Target, a short-chain dehydrogenase/reductase (SDR) from Nitrososphaerota: MSIEGKVAIITGASSGIGYATALALSKAGAKVAIGARRTDKLEQLENEIKKSGGEVLSQKLDVTKKTDCDAIVEQAIKKWGTVDILVNNAGLMPLSFIKSLKVDEWEQMIDVNIKGVLYCTAAVIPHLKEKNQVI

Starting binder, a nanobody: QVQLQESGGGVVGPGGSLRLACAFSGRTSSIFVVAWFRQTPGEERDFVAAIIRSNGVTSYGDFVEGRFTITRDNAKNTVNLQMNFLKPEDTADYYCAALVAIGGGIFTDYWGQGTQVTVSS

Both chains are numbered sequentially, without an antibody numbering scheme. The site is a largely hydrophobic surface formed by the target's Ile17–Ala28 helix, its Ile85–Asn88 strand and a second helix bearing Thr121. The binder's CDR3 pairs with the strand through backbone hydrogen bonds, while CDR1, CDR2 and framework residues cover the first helix. All structures and outcomes here are computed, and none rests on a binding measurement.

## Design 1

Gly104Val adds a side chain in CDR3, where glycine only grazes target Leu128. The calculation favors the design, which becomes the parent sequence. Val104 packs against target Ile135, probably burying more hydrophobic surface. Binder Thr108 also gains a hydrogen bond to the backbone of target Asn88.

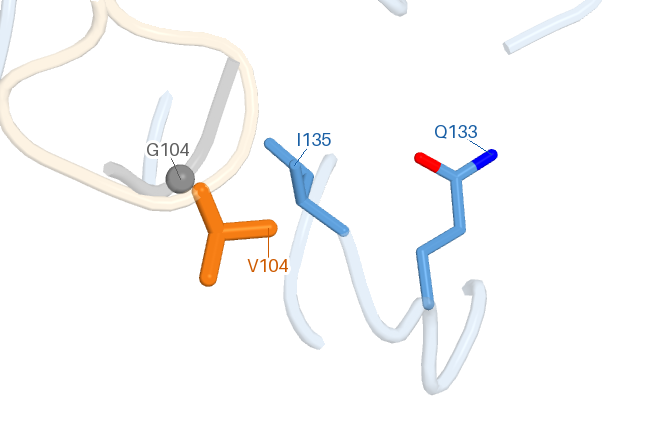
Gly104Val near target Gln133 and Ile135, with the old side chain gray, the new one orange and target residues blue. Only one of the repeated predictions is pictured each time, with dashes for its possible hydrogen bonds; some don't hold up in repeat predictions, and the text doesn't count them.

## Design 2

Ala50Asn replaces a CDR2 alanine in light contact with target Ala20 and Ala24. It is inferior by the score and is dropped. Asn50 hydrogen-bonds to the Ala20 backbone, but binder Phe47 loses target Tyr19 and Leu23, and binder Ser59 loses Leu23. Here the lost packing may outweigh the new bond.

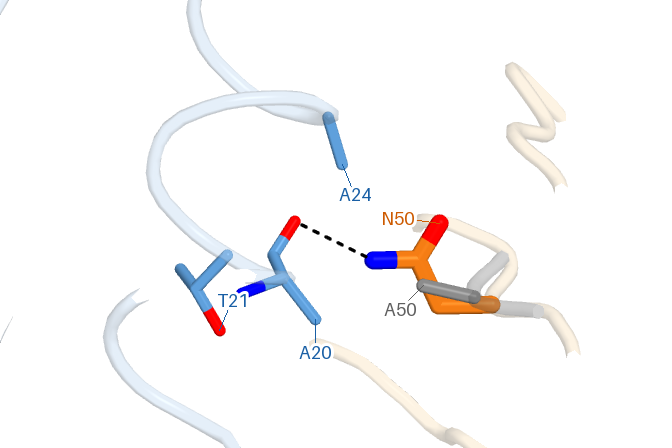
Ala50Asn with target Ala20, Thr21 and Ala24.

## Design 3

Gly105Ile and Asp109Glu alter a glycine that hydrogen-bonds to the backbone of target Leu86 and an aspartate resting on target Ile17. The calculation disfavors the pair, so the parent sequence stands. Glu109 keeps its contact and Ile105 packs against Leu86 and target Leu128, but binder residues 105 and 107 both lose their backbone bonds to Leu86. Disrupted strand pairing is the likely cost.

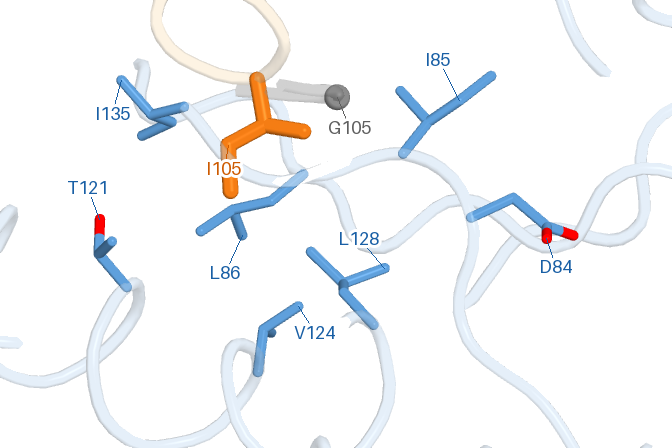
Gly105Ile with target Ile85, Leu86 and Leu128.

## Design 4

Phe32Ile, Val104Ile and Ile106Leu exchange hydrophobic residues. Phe32 in CDR1 contacts target Met1, Ile3 and Leu25, Val104 contacts Ile135, and Ile106 contacts Leu86 and Thr121. The design is far inferior by the score and is discarded. No reliable complex is predicted, which suggests that side-chain shape matters, though no single change can be blamed.

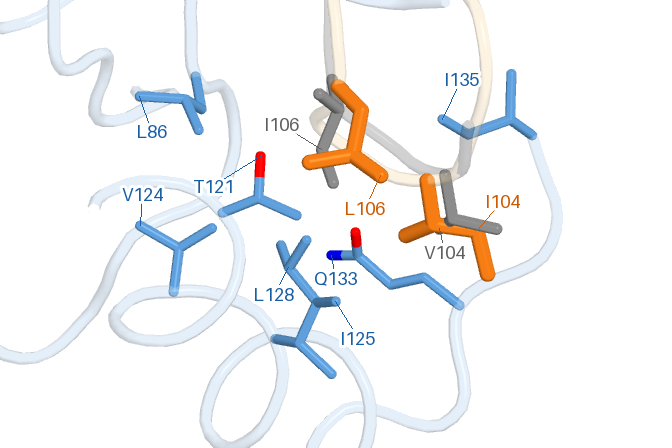
Ile106Leu and Val104Ile, overlaid on the parent pose, with target Leu86, Thr121 and Ile135.

## Design 5

Ala35Lys changes a residue lying on target Ile17. Ile106Leu, Phe107Asn and Thr108Ser change the CDR3 segment that runs along target Ile85, Leu86 and Asn88. The calculation strongly disfavors the set, leaving the parent sequence in place. The binder's placement becomes uncertain, plausibly because charged and polar groups now face hydrophobic surface.

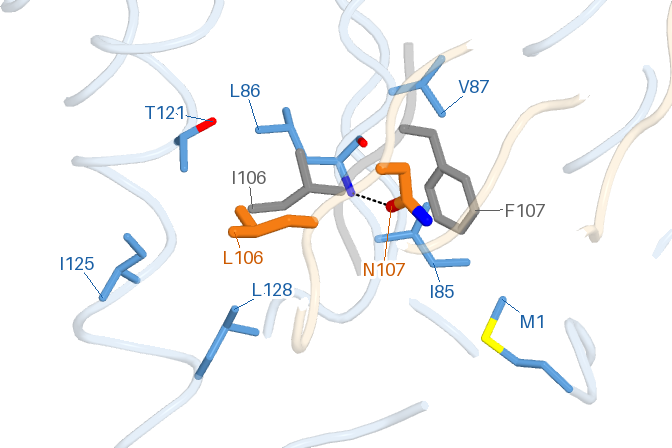
Phe107Asn and Ile106Leu with target Ile85, Leu86 and Thr121.

## Design 6

Ile52Trp, Ile106Glu and Thr108Asn replace residues that contact, respectively, target Ala24 and Leu25, Leu86 and Thr121, and the Asn88 backbone. By the score the result is much inferior, and it is not kept. No dependable pose emerges. Tryptophan may crowd the helix, and glutamate would be costly to bury beside Leu86.

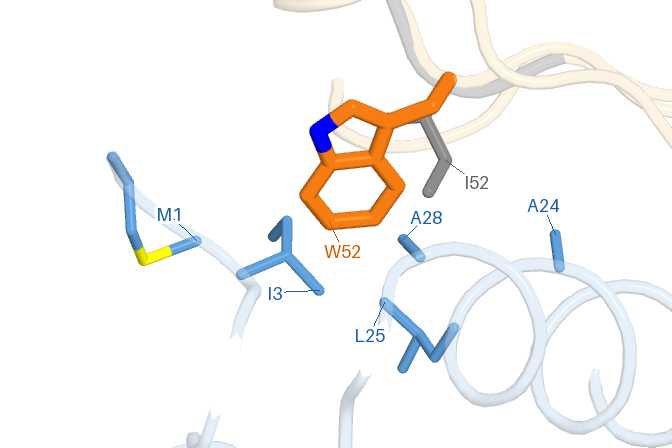
Ile52Trp, overlaid on the parent pose, with target Ile3, Ala24 and Leu25.

## Design 7

Phe32Leu, Leu99Ile and Ile106Glu are combined. Leu99 in CDR3 sits among target Ile17, Thr21 and Val87, while Phe32 and Ile106 cover the Leu25 and Leu86 patches. Heavily disfavored by the calculation, the design is set aside. Its docking is unresolved, with the charge at 106 and altered branching at 99 both possible causes.

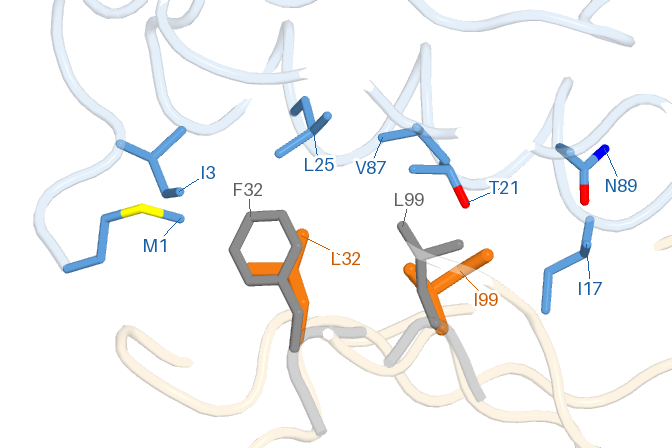
Leu99Ile and Phe32Leu with target Ile17, Thr21, Leu25 and Val87.

## Design 8

Val33Ala, Ala50Pro and Ile52Ala all face the target's first helix. Val33 brushes Ile17 and Thr21, Ala50 brushes Ala20 and Ala24, and Ile52 packs against Ala24 and Leu25. This design proves far inferior by the score and is dropped. The complex is poorly defined, perhaps because the alanines remove packing while proline distorts the binder's backbone.

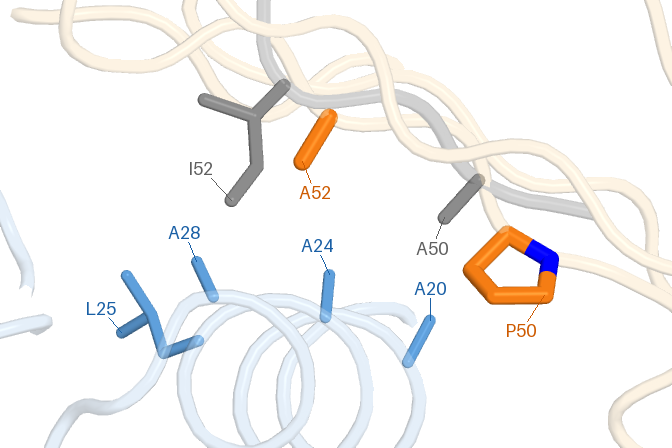
Ile52Ala and Ala50Pro with target Ala20, Ala24 and Leu25.

## Design 9

Val57Ser and Ser59Leu change CDR2 residues lying on target Lys27 and Ala28, and on Leu23 and Ala24, respectively. Val104Pro and Ile106Leu change the contacts with target Ile135, Leu86 and Thr121. The calculation disfavors the combination by a wide margin, and the parent sequence remains. No credible pose is found. Leu106 recurs from designs 4 and 5, making it suspect, but it is never tested alone.

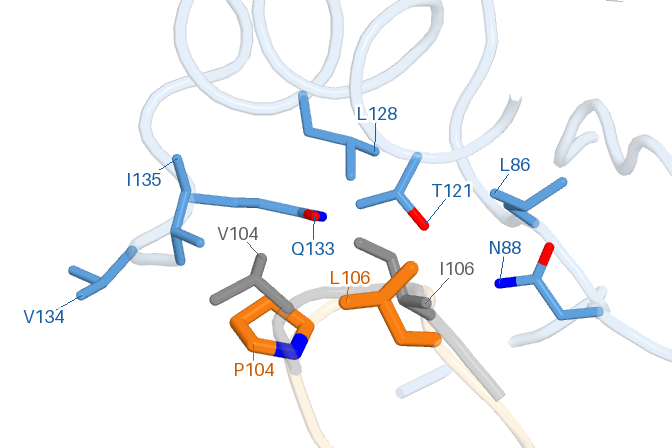
Ile106Leu and Val104Pro with target Leu86, Thr121 and Ile135.

## Design 10

Val57Thr alters the contact with target Lys27 and Ala28, and Thr108Leu removes a hydrogen-bonding partner of the target's Asn88 backbone. The design is superior by the score, and both changes enter the parent sequence. Thr57 keeps the same neighbors, while Leu108 lightly touches Asn88 and target Val117. These modest contacts do not clearly explain the gain.

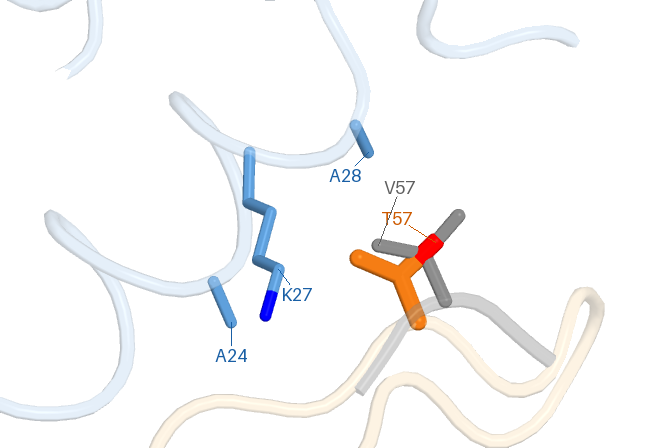
Val57Thr with target Ala24, Lys27 and Ala28.

## Design 11

Leu99Tyr and Val104Trp introduce aromatic rings. Leu99 packs among target Ile17, Thr21 and Val87, and Val104 now only skims Leu128. The pair is strongly disfavored by the calculation and is not retained. The binder has no well-defined position, possibly because one or both rings are too large.

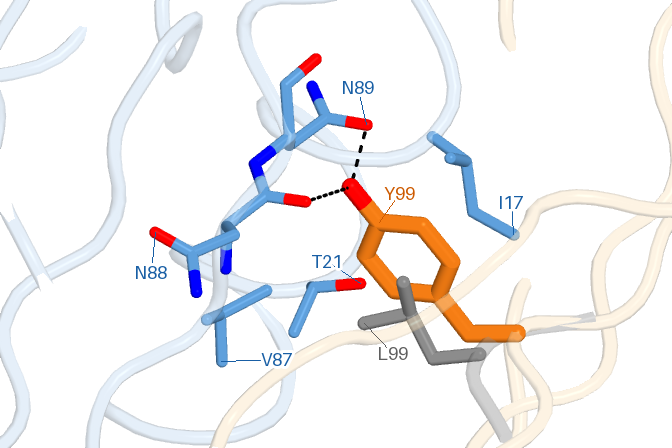
Leu99Tyr with target Ile17, Thr21 and Val87.

## Design 12

Phe32Val changes the contact with target Ile3 and Leu25. Ala35Ser, Ala98Ser and Leu99Pro change residues around target Ile17, which Ala98 touches only lightly. The outcome is far inferior by the score, so none is kept. No trustworthy complex results, and reduced hydrophobic cover of the first helix is a plausible reason.

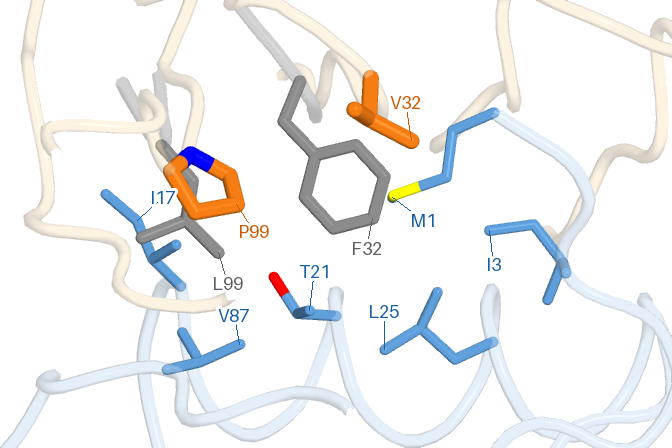
Leu99Pro and Phe32Val with target Ile3, Ile17, Thr21 and Leu25.

## Design 13

Ala50Asn returns, now with Asn55Asp and Asp109Pro. Ala50 rests on target Ala20, Asn55 grazes Ile3 and Ala28, and Asp109 lies against Ile17. The calculation favors this design, and it becomes the parent sequence.

Asn50 again bonds to the Ala20 backbone, Asp55 remains peripheral, and Pro109 packs on target Ile17 and Asn89. Binder Ser54 gains a bond to the target's Met1 backbone, while binder Glu44 loses its salt bridge to target Arg38. Since Asn50 was disfavored alone, the gain may come from its companions or the altered parent. Proline could stiffen CDR3 while removing a charge beside Ile17.

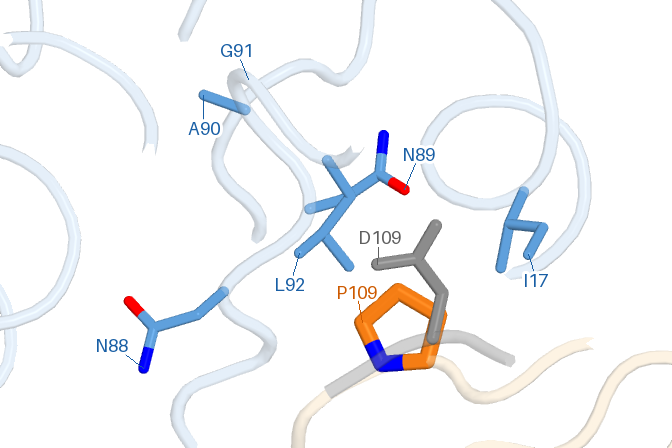
Asp109Pro with target Ile17, Asn88 and Asn89.

## Design 14

Phe32Leu alone replaces a ring that now contacts target Met1, Ile3, Leu25 and Ile85. The score is essentially unchanged, and the parent sequence stays. Leu32 makes only light contact with the last three, so the ring appears dispensable here.

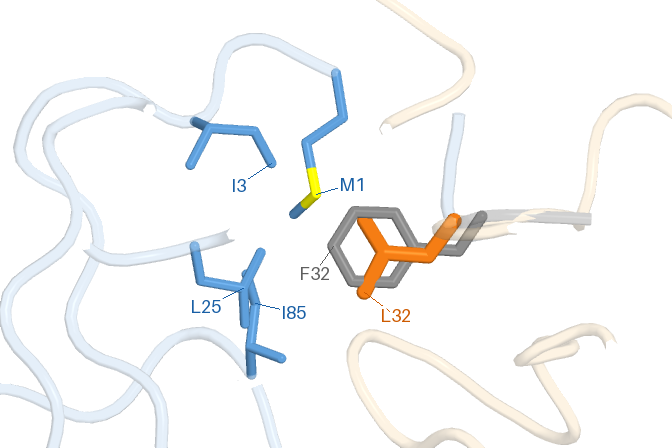
Phe32Leu with target Met1, Ile3, Leu25 and Ile85.

## Design 15

Phe32Leu, at the same patch, is paired with Ile106Val, where isoleucine contacts target Leu86, Val124 and Leu128. The calculation has no clear preference, so the parent sequence is retained. Leu32 again sits loosely, and Val106 packs on Leu86 and target Thr121. Valine shares isoleucine's beta-branching, which probably suits the paired strand.

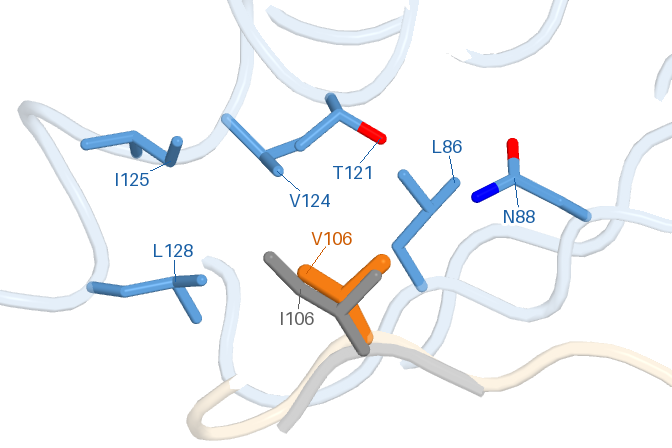
Ile106Val with target Leu86, Thr121, Val124 and Leu128.

## Design 16

Phe32Leu and Ile106Val, at the Leu25 and Leu86 patches of the target, are joined by Arg53Trp and Gly103Leu, at positions with no persistent target contact. Superior by the score, the design becomes the parent sequence with all four changes.

Leu32 packs on Leu25, Val106 on Leu86 and Thr121, and Leu103 reaches target Ile125, while Trp53 makes no stable contact. Because the first two changes were neutral together, the new packing at 103 is the likeliest source of the gain, although Trp53 cannot be excluded.

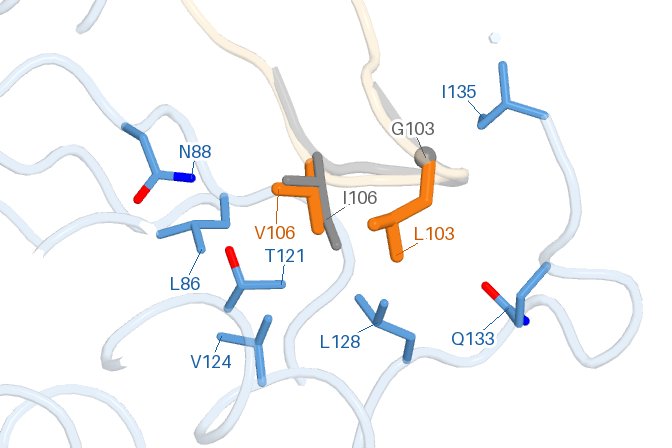
Ile106Val and Gly103Leu with target Leu86, Thr121, Val124 and Leu128.

## Design 17

Phe107Tyr adds a hydroxyl to a residue that packs on target Ile85 and forms backbone bonds with Leu86 and Asn88. The calculation strongly disfavors it, and phenylalanine stays. Tyr107 keeps those contacts, though binder Ile52 loses target Ile3 and binder Thr57 loses target Lys27. The contacts hardly account for so large a drop, but burying a hydroxyl in nonpolar surroundings might.

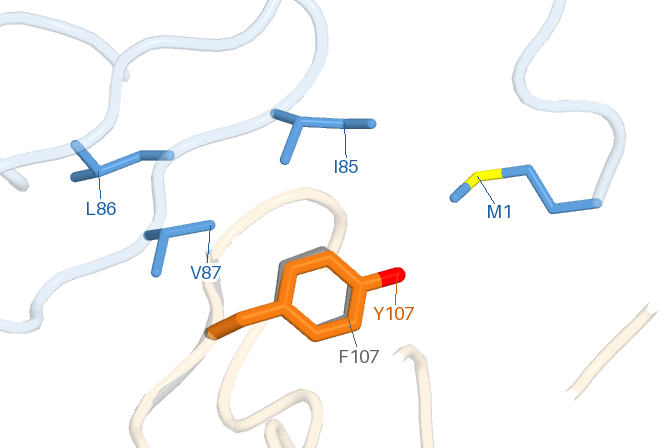
Phe107Tyr with target Met1, Ile85, Leu86 and Val87.

## Design 18

Arg27Asp, Asp55Ser and Val106Trp are made together. Binder Arg27 packs on target Ile135 and bonds to its backbone, Asp55 skims Ile3 and Ala28, and Val106 contacts Leu86 and Thr121. The design is much inferior by the score and is not adopted. Asp27 loses the target, Ser55 grazes only Ala28, and Trp106 extends to Asn88 and Val117. The lost arginine contact or crowding by tryptophan could be responsible.

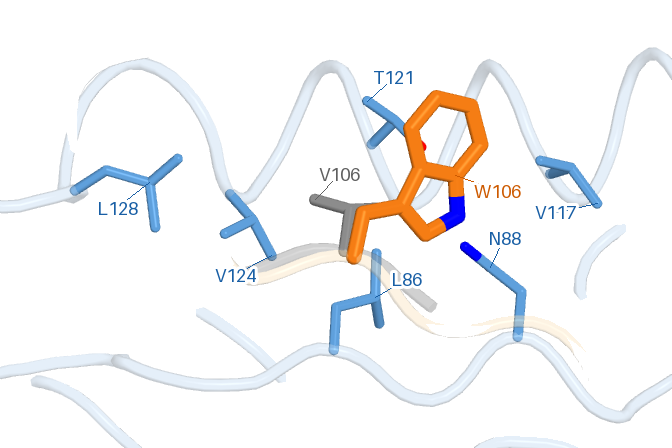
Val106Trp with target Leu86, Asn88, Val117 and Thr121.

## Final sequence

Design 16 is the best overall: QVQLQESGGGVVGPGGSLRLACAFSGRTSSILVVAWFRQTPGEERDFVANIIWSDGTTSYGDFVEGRFTITRDNAKNTVNLQMNFLKPEDTADYYCAALVAILVGVFLPYWGQGTQVTVSS

It carries Phe32Leu, Ala50Asn, Arg53Trp, Asn55Asp, Val57Thr, Gly103Leu, Gly104Val, Ile106Val, Thr108Leu and Asp109Pro. It is far superior to the starting binder by the score, and its interface is predicted with confidence.

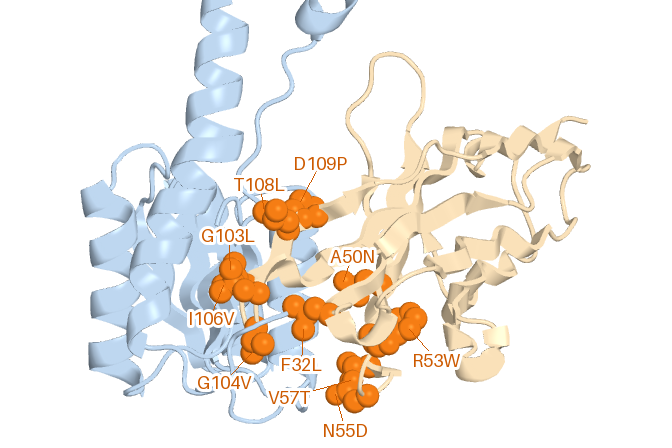
The final complex, with the target pale blue, the binder pale orange and side chains that differ from the start as orange spheres.

## What the target prefers

The predictions favor a CDR3 that pairs with target Leu86 and Asn88 through the backbones of Gly105 and Phe107. Around this strand they favor moderate hydrophobic side chains: Leu103 on target Ile125, Val104 on Ile135, valine or isoleucine at 106 on Leu86, and Leu108 near Val117.

The target's first helix is covered by binder Leu99, Ile52, Phe37 and Phe47, with leucine or phenylalanine at 32. Polar groups fit where they can reach target backbone, as binder Arg27, Asn50 and Ser54 do, although the value of Asn50 depends on context.

The clearest change to avoid is tyrosine at 107. Replacing Leu99, Ile52 or Gly105, or placing leucine, glutamate or tryptophan at 106, is also disfavored, but that evidence comes only from combined changes.